Mutations in a minibinder against an ascorbate-specific EIIA component

The target was the ascorbate-specific PTS system EIIA component from Lactobacillaceae.

Target sequence: MLLDLLNKQTVQVSEGTGLDWKQAIELAAEPLINNKTIEDGYIKEMLNVVESEGPYINIGPQIALAHSRPAGNVHEIGLSILKTNHSISLVNDEHPINLWFVLAAVDNNSHLAVIKELMELLTDESAVTAMLNATSEVDILEVIAHEQELQK

Starting sequence of the 70-residue minibinder: SIEELEREIRRLEKELKKMFKDIIDSMEEAAAEGPGAFDLPYVLKLFRGFFKRLAVLQKKERELRRRRAQ

Predicted complex (target, then binder):
Amino acid sequence: MLLDLLNKQTVQVSEGTGLDWKQAIELAAEPLINNKTIEDGYIKEMLNVVESEGPYINIGPQIALAHSRPAGNVHEIGLSILKTNHSISLVNDEHPINLWFVLAAVDNNSHLAVIKELMELLTDESAVTAMLNATSEVDILEVIAHEQELQK
Amino acid sequence: SIEELEREIRRLEKELKKMFKDIIDSMEEAAAEGPGAFDLPYVLKLFRGFFKRLAVLQKKERELRRRRAQ
Repeated sequence: MLLDLLNKQTVQVSEGTGLDWKQAIELAAEPLINNKTIEDGYIKEMLNVVESEGPYINIGPQIALAHSRPAGNVHEIGLSILKTNHSISLVNDEHPINLWFVLAAVDNNSHLAVIKELMELLTDESAVTAMLNATSEVDILEVIAHEQELQK
Repeated sequence: SIEELEREIRRLEKELKKMFKDIIDSMEEAAAEGPGAFDLPYVLKLFRGFFKRLAVLQKKERELRRRRAQ
């Protein structure tokens, strides 16, 4: 499932220098705008949730999962990854992030399936370390492909 | 002792498997109840707790490897 959503267009590696966390989420979400998975309003909703609820999307060390509930501004299931070489503080310095996931889903079942597989990936310490050390989008895709092959 | 550390690791592994399953079960129940029942911010809060506990296990696993290599 993850590799059905992730490709060279939806996975990015960037330096991240000079970006704040809002800009990081916007950059991470750009491929989903470009392929018409989401509308701009979905990005605004993701930012608003973090501003009102705090940095709850920081789900593990250096990892954030940006999302909002399904609404009229999501047209299909989507997942994107931005890896920033420069650590970016999510809201404050207690939440440094280098690996930014953006999840968009049209219904609860789509959310469930993607979240389950993504969390399984993130429990693999060597996969997470490899993604954090990746120098290209191809590196990240290869890590995920390898992890899913091991699960067979 | 190595044996105490091994027991702690097995206990944490069992605990973490249960936590993961309970979170997934909670998500499945909410998804089945309808559009408003699925609270993703709450689910992520549960996974944050899971990953904090996983970090503890991973640290103990590294310590065990270190002791066995001596």

None of these binders was made or assayed, so every structure and every effect on binding is a prediction.

In the first round, the binder mutation F38Q was expected to reduce affinity. F38, in the loop between the binder's helices, had rested against target N108 and H111. Glutamine only grazed H111, and the backbone hydrogen bond from binder G34 to target N108 disappeared. A flexible amide probably covered this surface less well than the ring. The starting design remained the parent, the best design so far and the basis for the next mutation.

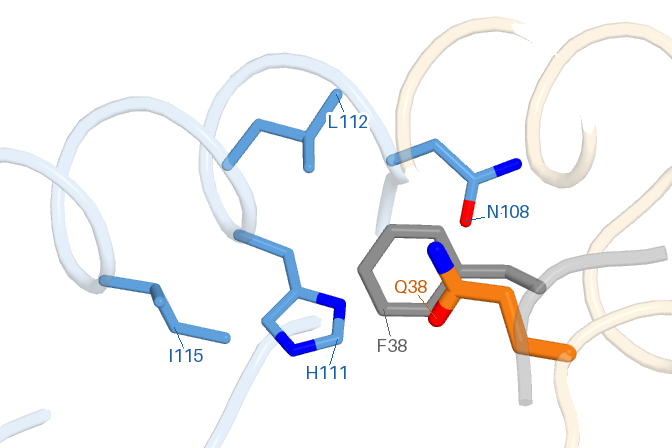
F38Q beside target N108, H111, L112 and I115, with the old side chain in gray, the new one in orange and target residues in blue. Throughout, dashed lines are the polar contacts of just the one model drawn; a bond that most other predictions lack is treated as absent in the text.

Round two combined P41Y and F51V in the second helix and was expected to reduce affinity sharply. In the parent, P41 touched target Y56, while F51 lay against target M119, L122 and T123. The variant could not be placed reliably on the target. Valine may have been too short to replace the ring, but the two effects could not be separated.

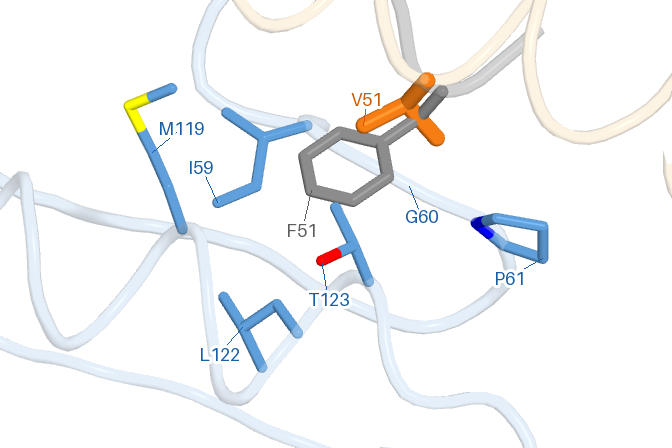
F51V near target I59, M119, L122 and T123.

I24L with F38H, in round three, was also expected to reduce affinity greatly. I24 in the first helix had met target K116, and F38 had covered target N108 and H111. One mutation moved a side-chain branch and the other made a ring more polar, but without a dependable model of the complex, neither could be singled out.

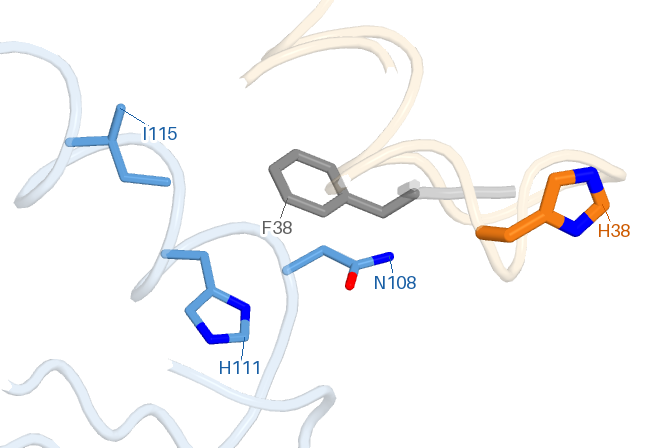
F38H, overlaid on the parent's pose, with target N108, H111 and I115.

The fourth round introduced R62E, which was expected to reduce affinity. R62, toward the end of the binder's second helix, had formed a salt bridge with target E125. The mutation put a negative charge beside that carboxylate, most likely turning attraction into repulsion. Arginine was retained.

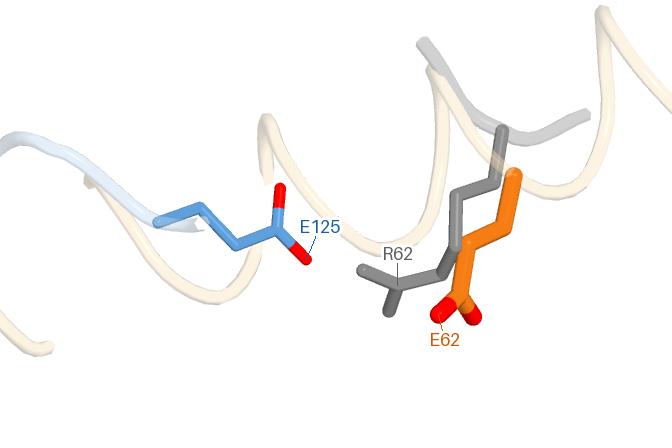
R62E and target E125.

A large reduction in affinity was predicted for L44K with L54H in round five. Both sat in the second helix, L44 among target Y56, I59, L65 and H67, and L54 against target T123. No convincing binding mode emerged. Burying a charged lysine among mostly nonpolar neighbors would be costly, although the histidine may also have contributed.

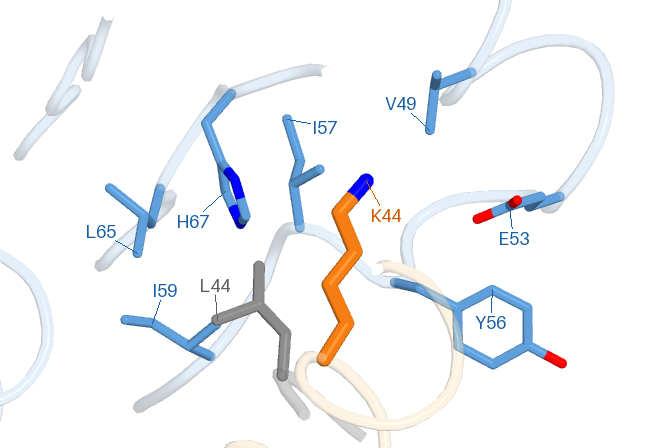
L44K amid target residues including Y56, I59, L65 and H67.

Round six paired L44I with F47R, again in the second helix, and was expected to reduce affinity markedly. Isoleucine kept only target Y56 of the leucine's partners, and position 47 traded target M119 for I59. The binder shifted: its F38 left target N108 for L65 and H67, and its I23 reached target M119, while its E28 and L40 lost target L112 and H67, respectively. The new contacts apparently did not make up for the disturbed center of the interface.

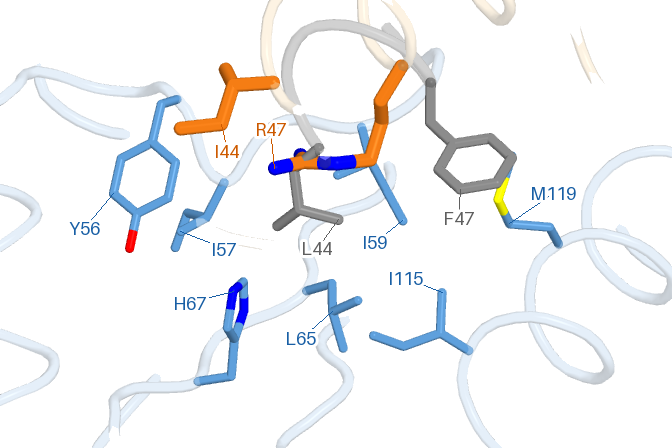
L44I and F47R with target Y56, I59, L65, H67 and M119.

In round seven, G34K and F51H together were expected to reduce affinity severely. The parent's loop residue G34 made a backbone hydrogen bond to target N108, and its F51 covered target M119, L122 and T123. The variant's placement was uncertain. Lysine might have restricted a backbone shape open to glycine, or histidine might have been too polar for the ring's site.

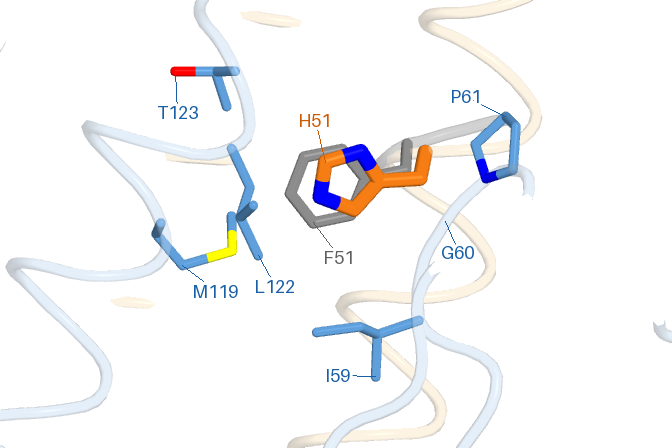
F51H beside target I59, P61, M119, L122 and T123.

F20I with F51Y followed in round eight, and the predicted reduction in affinity was again large. F20, in the first helix, had leaned on target M119 and E120, sharing the methionine with binder F51. No trustworthy pose was obtained. Losing one ring or adding a hydroxyl to the other could each have spoiled the packing there.

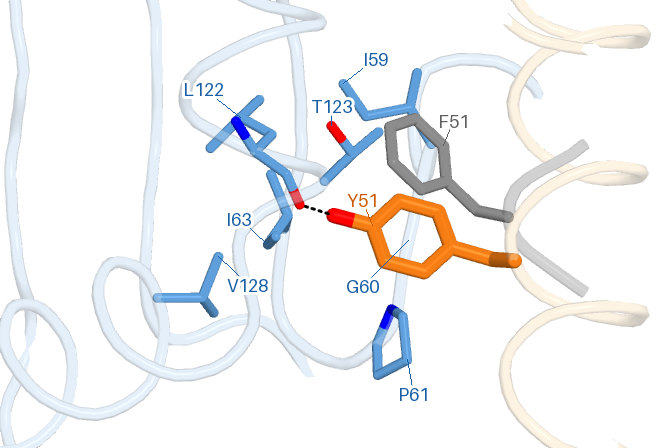
F51Y among target I59, P61, I63, L122, T123 and V128.

Round nine brought F20R and L40R, a pair expected to reduce affinity substantially. R20 merely brushed target M119 and T123. L40, early in the second helix, had engaged target H67, H111 and I115, whereas R40 found no lasting partner, and binder L44 also lost target L65. Binder E28 gained a salt bridge to target K116, and binder A31 and F38 gained backbone hydrogen bonds to target N108 and H67, respectively. These polar additions seemed a poor exchange for hydrophobic packing.

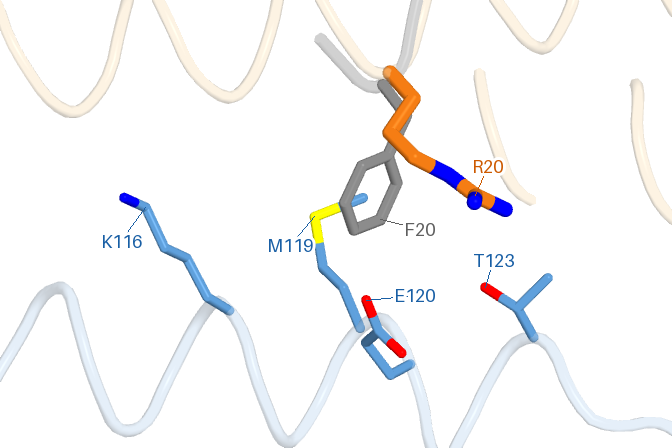
F20R with target K116, M119, E120 and T123.

R62V, in round ten, was expected to reduce affinity. Valine gave up the salt bridge to target E125 and made no stable contact of its own. Elsewhere, binder A31 and L40 picked up target N109 and L103, respectively, while binder E28 lost target L112 and binder R48 lost target N58 and I59. Taken with R62E, this suggested that the salt bridge had value in itself, since affinity was predicted to fall even without a repelling charge.

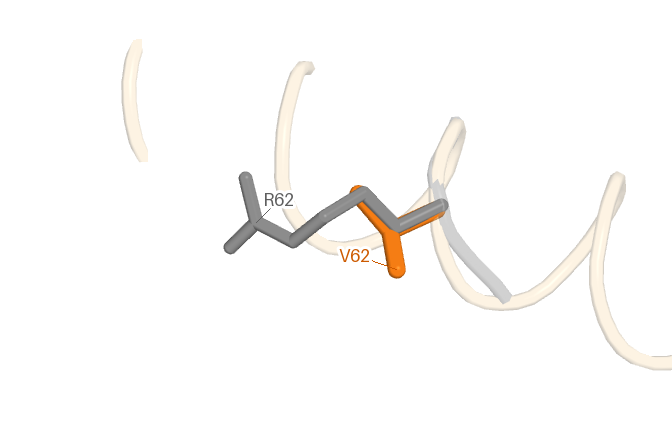
R62V, with the parent overlaid on the variant's pose and no target residue near enough to be drawn.

Round eleven joined I24Q to R48N and was expected to reduce affinity steeply. I24 had contacted target K116, and R48 had stretched from the second helix across target Y56, N58 and I59. The complex could not be modelled with confidence. Asparagine may have lacked the reach of arginine, and glutamine the nonpolar surface of isoleucine, but their shares remained unknown.

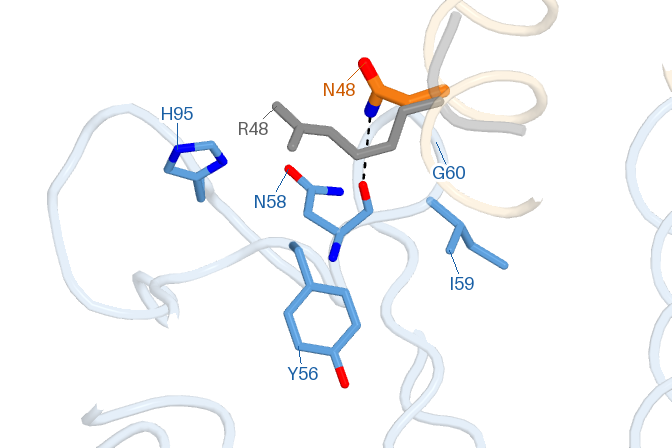
R48N near target Y56, N58, I59, G60 and H95.

On its own in round twelve, F51K was expected to reduce affinity drastically. Replacing the ring that lay on target M119, L122 and T123 with a flexible, charged chain was enough to leave the binder without a reliable pose. This pointed to F51 as a hydrophobic anchor, consistent with the earlier double mutants that removed it. The starting design was still the parent.

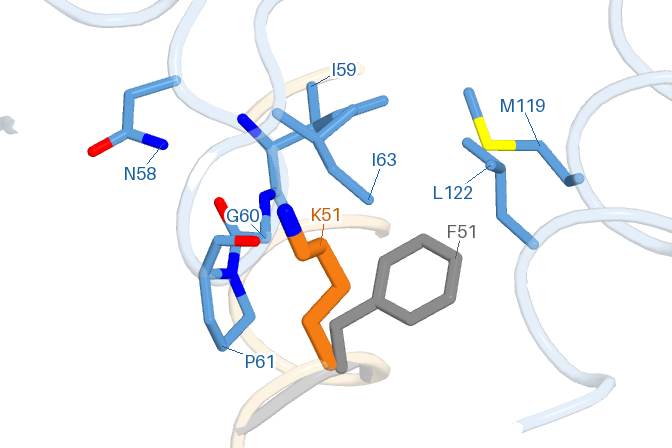
F51K, overlaid on the parent's pose, with target I59, P61, I63, M119 and L122.

In round thirteen, P41F was expected to enhance affinity. Proline, near the start of the second helix, had reached only target Y56, whereas phenylalanine spread over V49, Y56, H67 and R69. Binder D39 also formed a salt bridge with target R69, although the hydrogen bond from binder G34 to target N108 was lost. The larger ring probably filled space that proline had left open. In hindsight this cast suspicion on F51V in round two, though P41Y was never examined alone. The P41F variant became the parent.

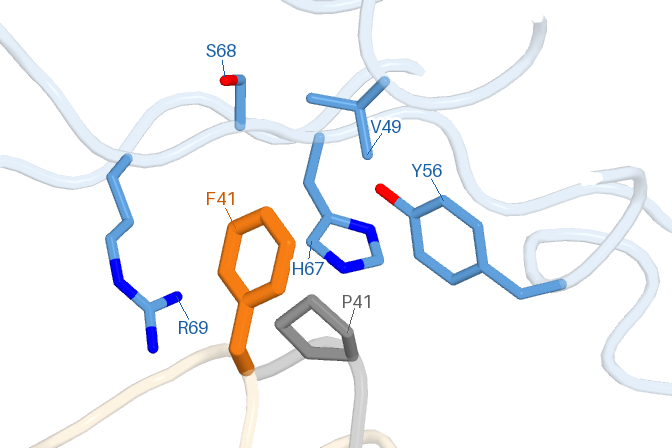
P41F with target V49, Y56, H67, S68 and R69.

Adding L40F and F51V to this parent in round fourteen was expected to reduce affinity heavily. L40 had by now only a light touch on target L103 and I115, while F51 still covered target M119, L122 and T123. The variant had no well-defined position on the target. Loss of the F51 ring was a plausible cause, so the result said little about phenylalanine at position 40.

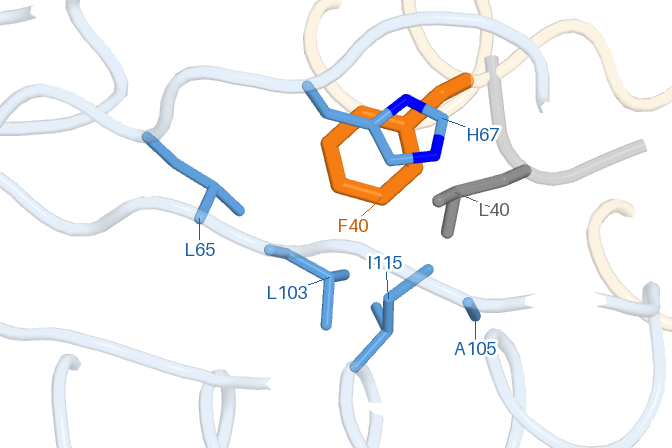
L40F near target L65, H67, L103, A105 and I115.

M27I, in round fifteen, was expected to reduce affinity. From the first helix, methionine had spanned target L112 and I115. Isoleucine held only L112, and binder R48 lost its contact with target I59. The shorter, branched side chain seemed unable to reach as far, and methionine was kept.

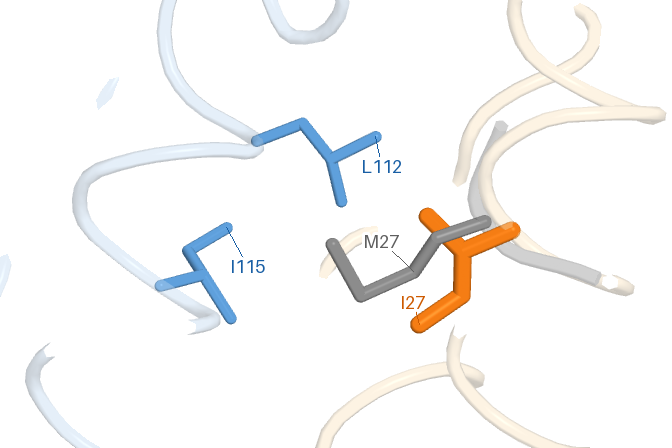
M27I with target L112 and I115.

Round sixteen made M27L at the same position, and this was expected to reduce affinity sharply. Leucine likewise kept target L112 and lost I115, although binder F47 now touched I115 and binder G34 regained its hydrogen bond to target N108. Both rounds suggested a preference for methionine's long, unbranched chain. The contacts did not explain why leucine fared worse than isoleucine.

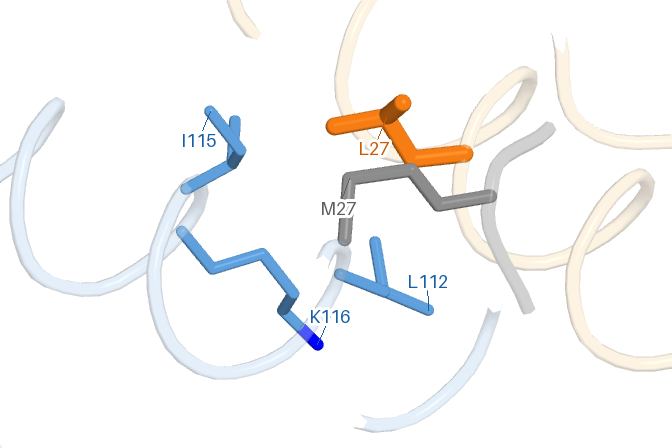
M27L with target L112, I115 and K116.

Round seventeen combined S26D with L44F and was expected to enhance affinity. In the parent, L44 touched target L65 and H67. Phenylalanine kept both and extended to L103, I115 and M119, while binder G36 gained a backbone hydrogen bond to target D107. Position 26, in the first helix, had no persistent target contact as either serine or aspartate. Fuller hydrophobic packing by F44 was the likelier explanation, but neither mutation was tried alone. Both were carried into the new parent.

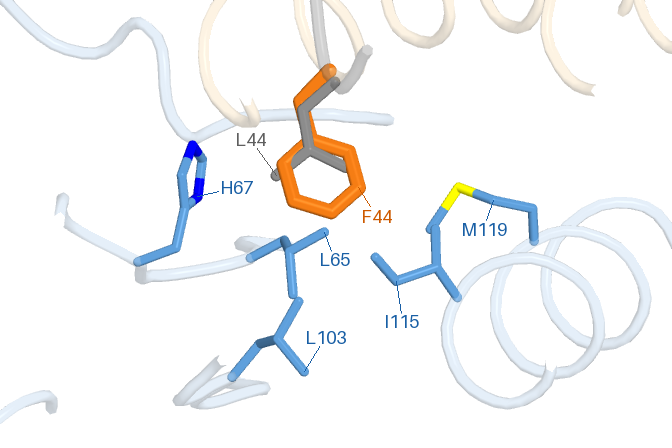
L44F among target L65, H67, L103, I115 and M119.

In round eighteen, L54V was expected to reduce affinity. Leucine had reached target T123 from the second helix, and valine, one carbon shorter, apparently could not. Binder G36 also lost its hydrogen bond to target D107 and binder L40 parted from target L103, while binder F38 gained contact with target N108. The mutation was discarded.

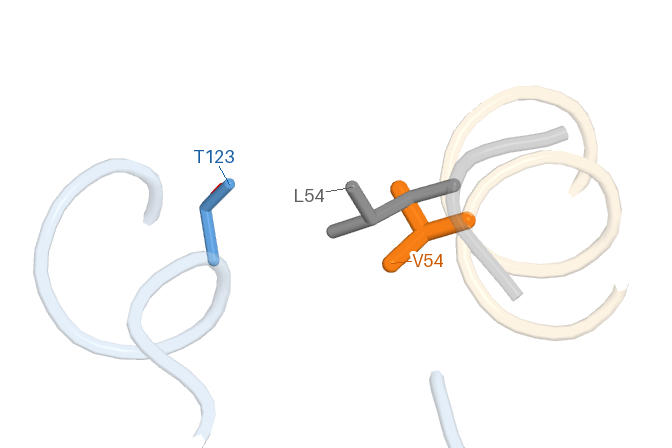
L54V and target T123.

The best design overall was that of round seventeen, carrying S26D, P41F and L44F. Its interface was modelled with confidence, and together its mutations were expected to enhance affinity greatly over the starting design.

Final sequence: SIEELEREIRRLEKELKKMFKDIIDDMEEAAAEGPGAFDLFYVFKLFRGFFKRLAVLQKKERELRRRRAQ

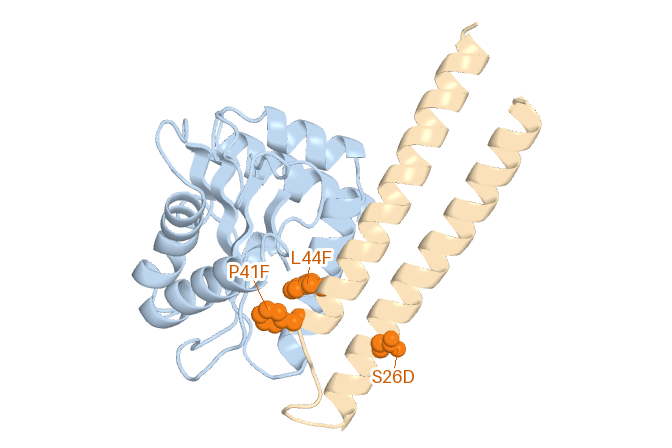
The final complex, with the target in pale blue, the binder in pale orange and the side chains of S26D, P41F and L44F as orange spheres.

For this target, the predictions favored a row of large nonpolar side chains along the binder's second helix. F41 covered target V49, Y56 and the loop from H67 to R69. F44, introduced alongside S26D, lay among target L65, H67, L103, I115 and M119. F51 met target I59, M119, L122 and T123, and every variant lacking it fared far worse, even the one with tyrosine, although only lysine was tried alone.

Around that center, the predictions favored methionine at binder position 27 to span target L112 and I115, phenylalanine over glutamine at 38, leucine over valine at 54 to reach target T123, and arginine at 62 opposite target E125. Binder D39 supplied another salt bridge, to target R69. The case for keeping binder F20, I24, L40, F47 and R48 was less direct, since each was changed only in a pair. The changes to avoid, on these predictions, were placing charged or polar groups in the hydrophobic face, shortening side chains that had to reach the target, and removing or reversing the positive charge facing target E125.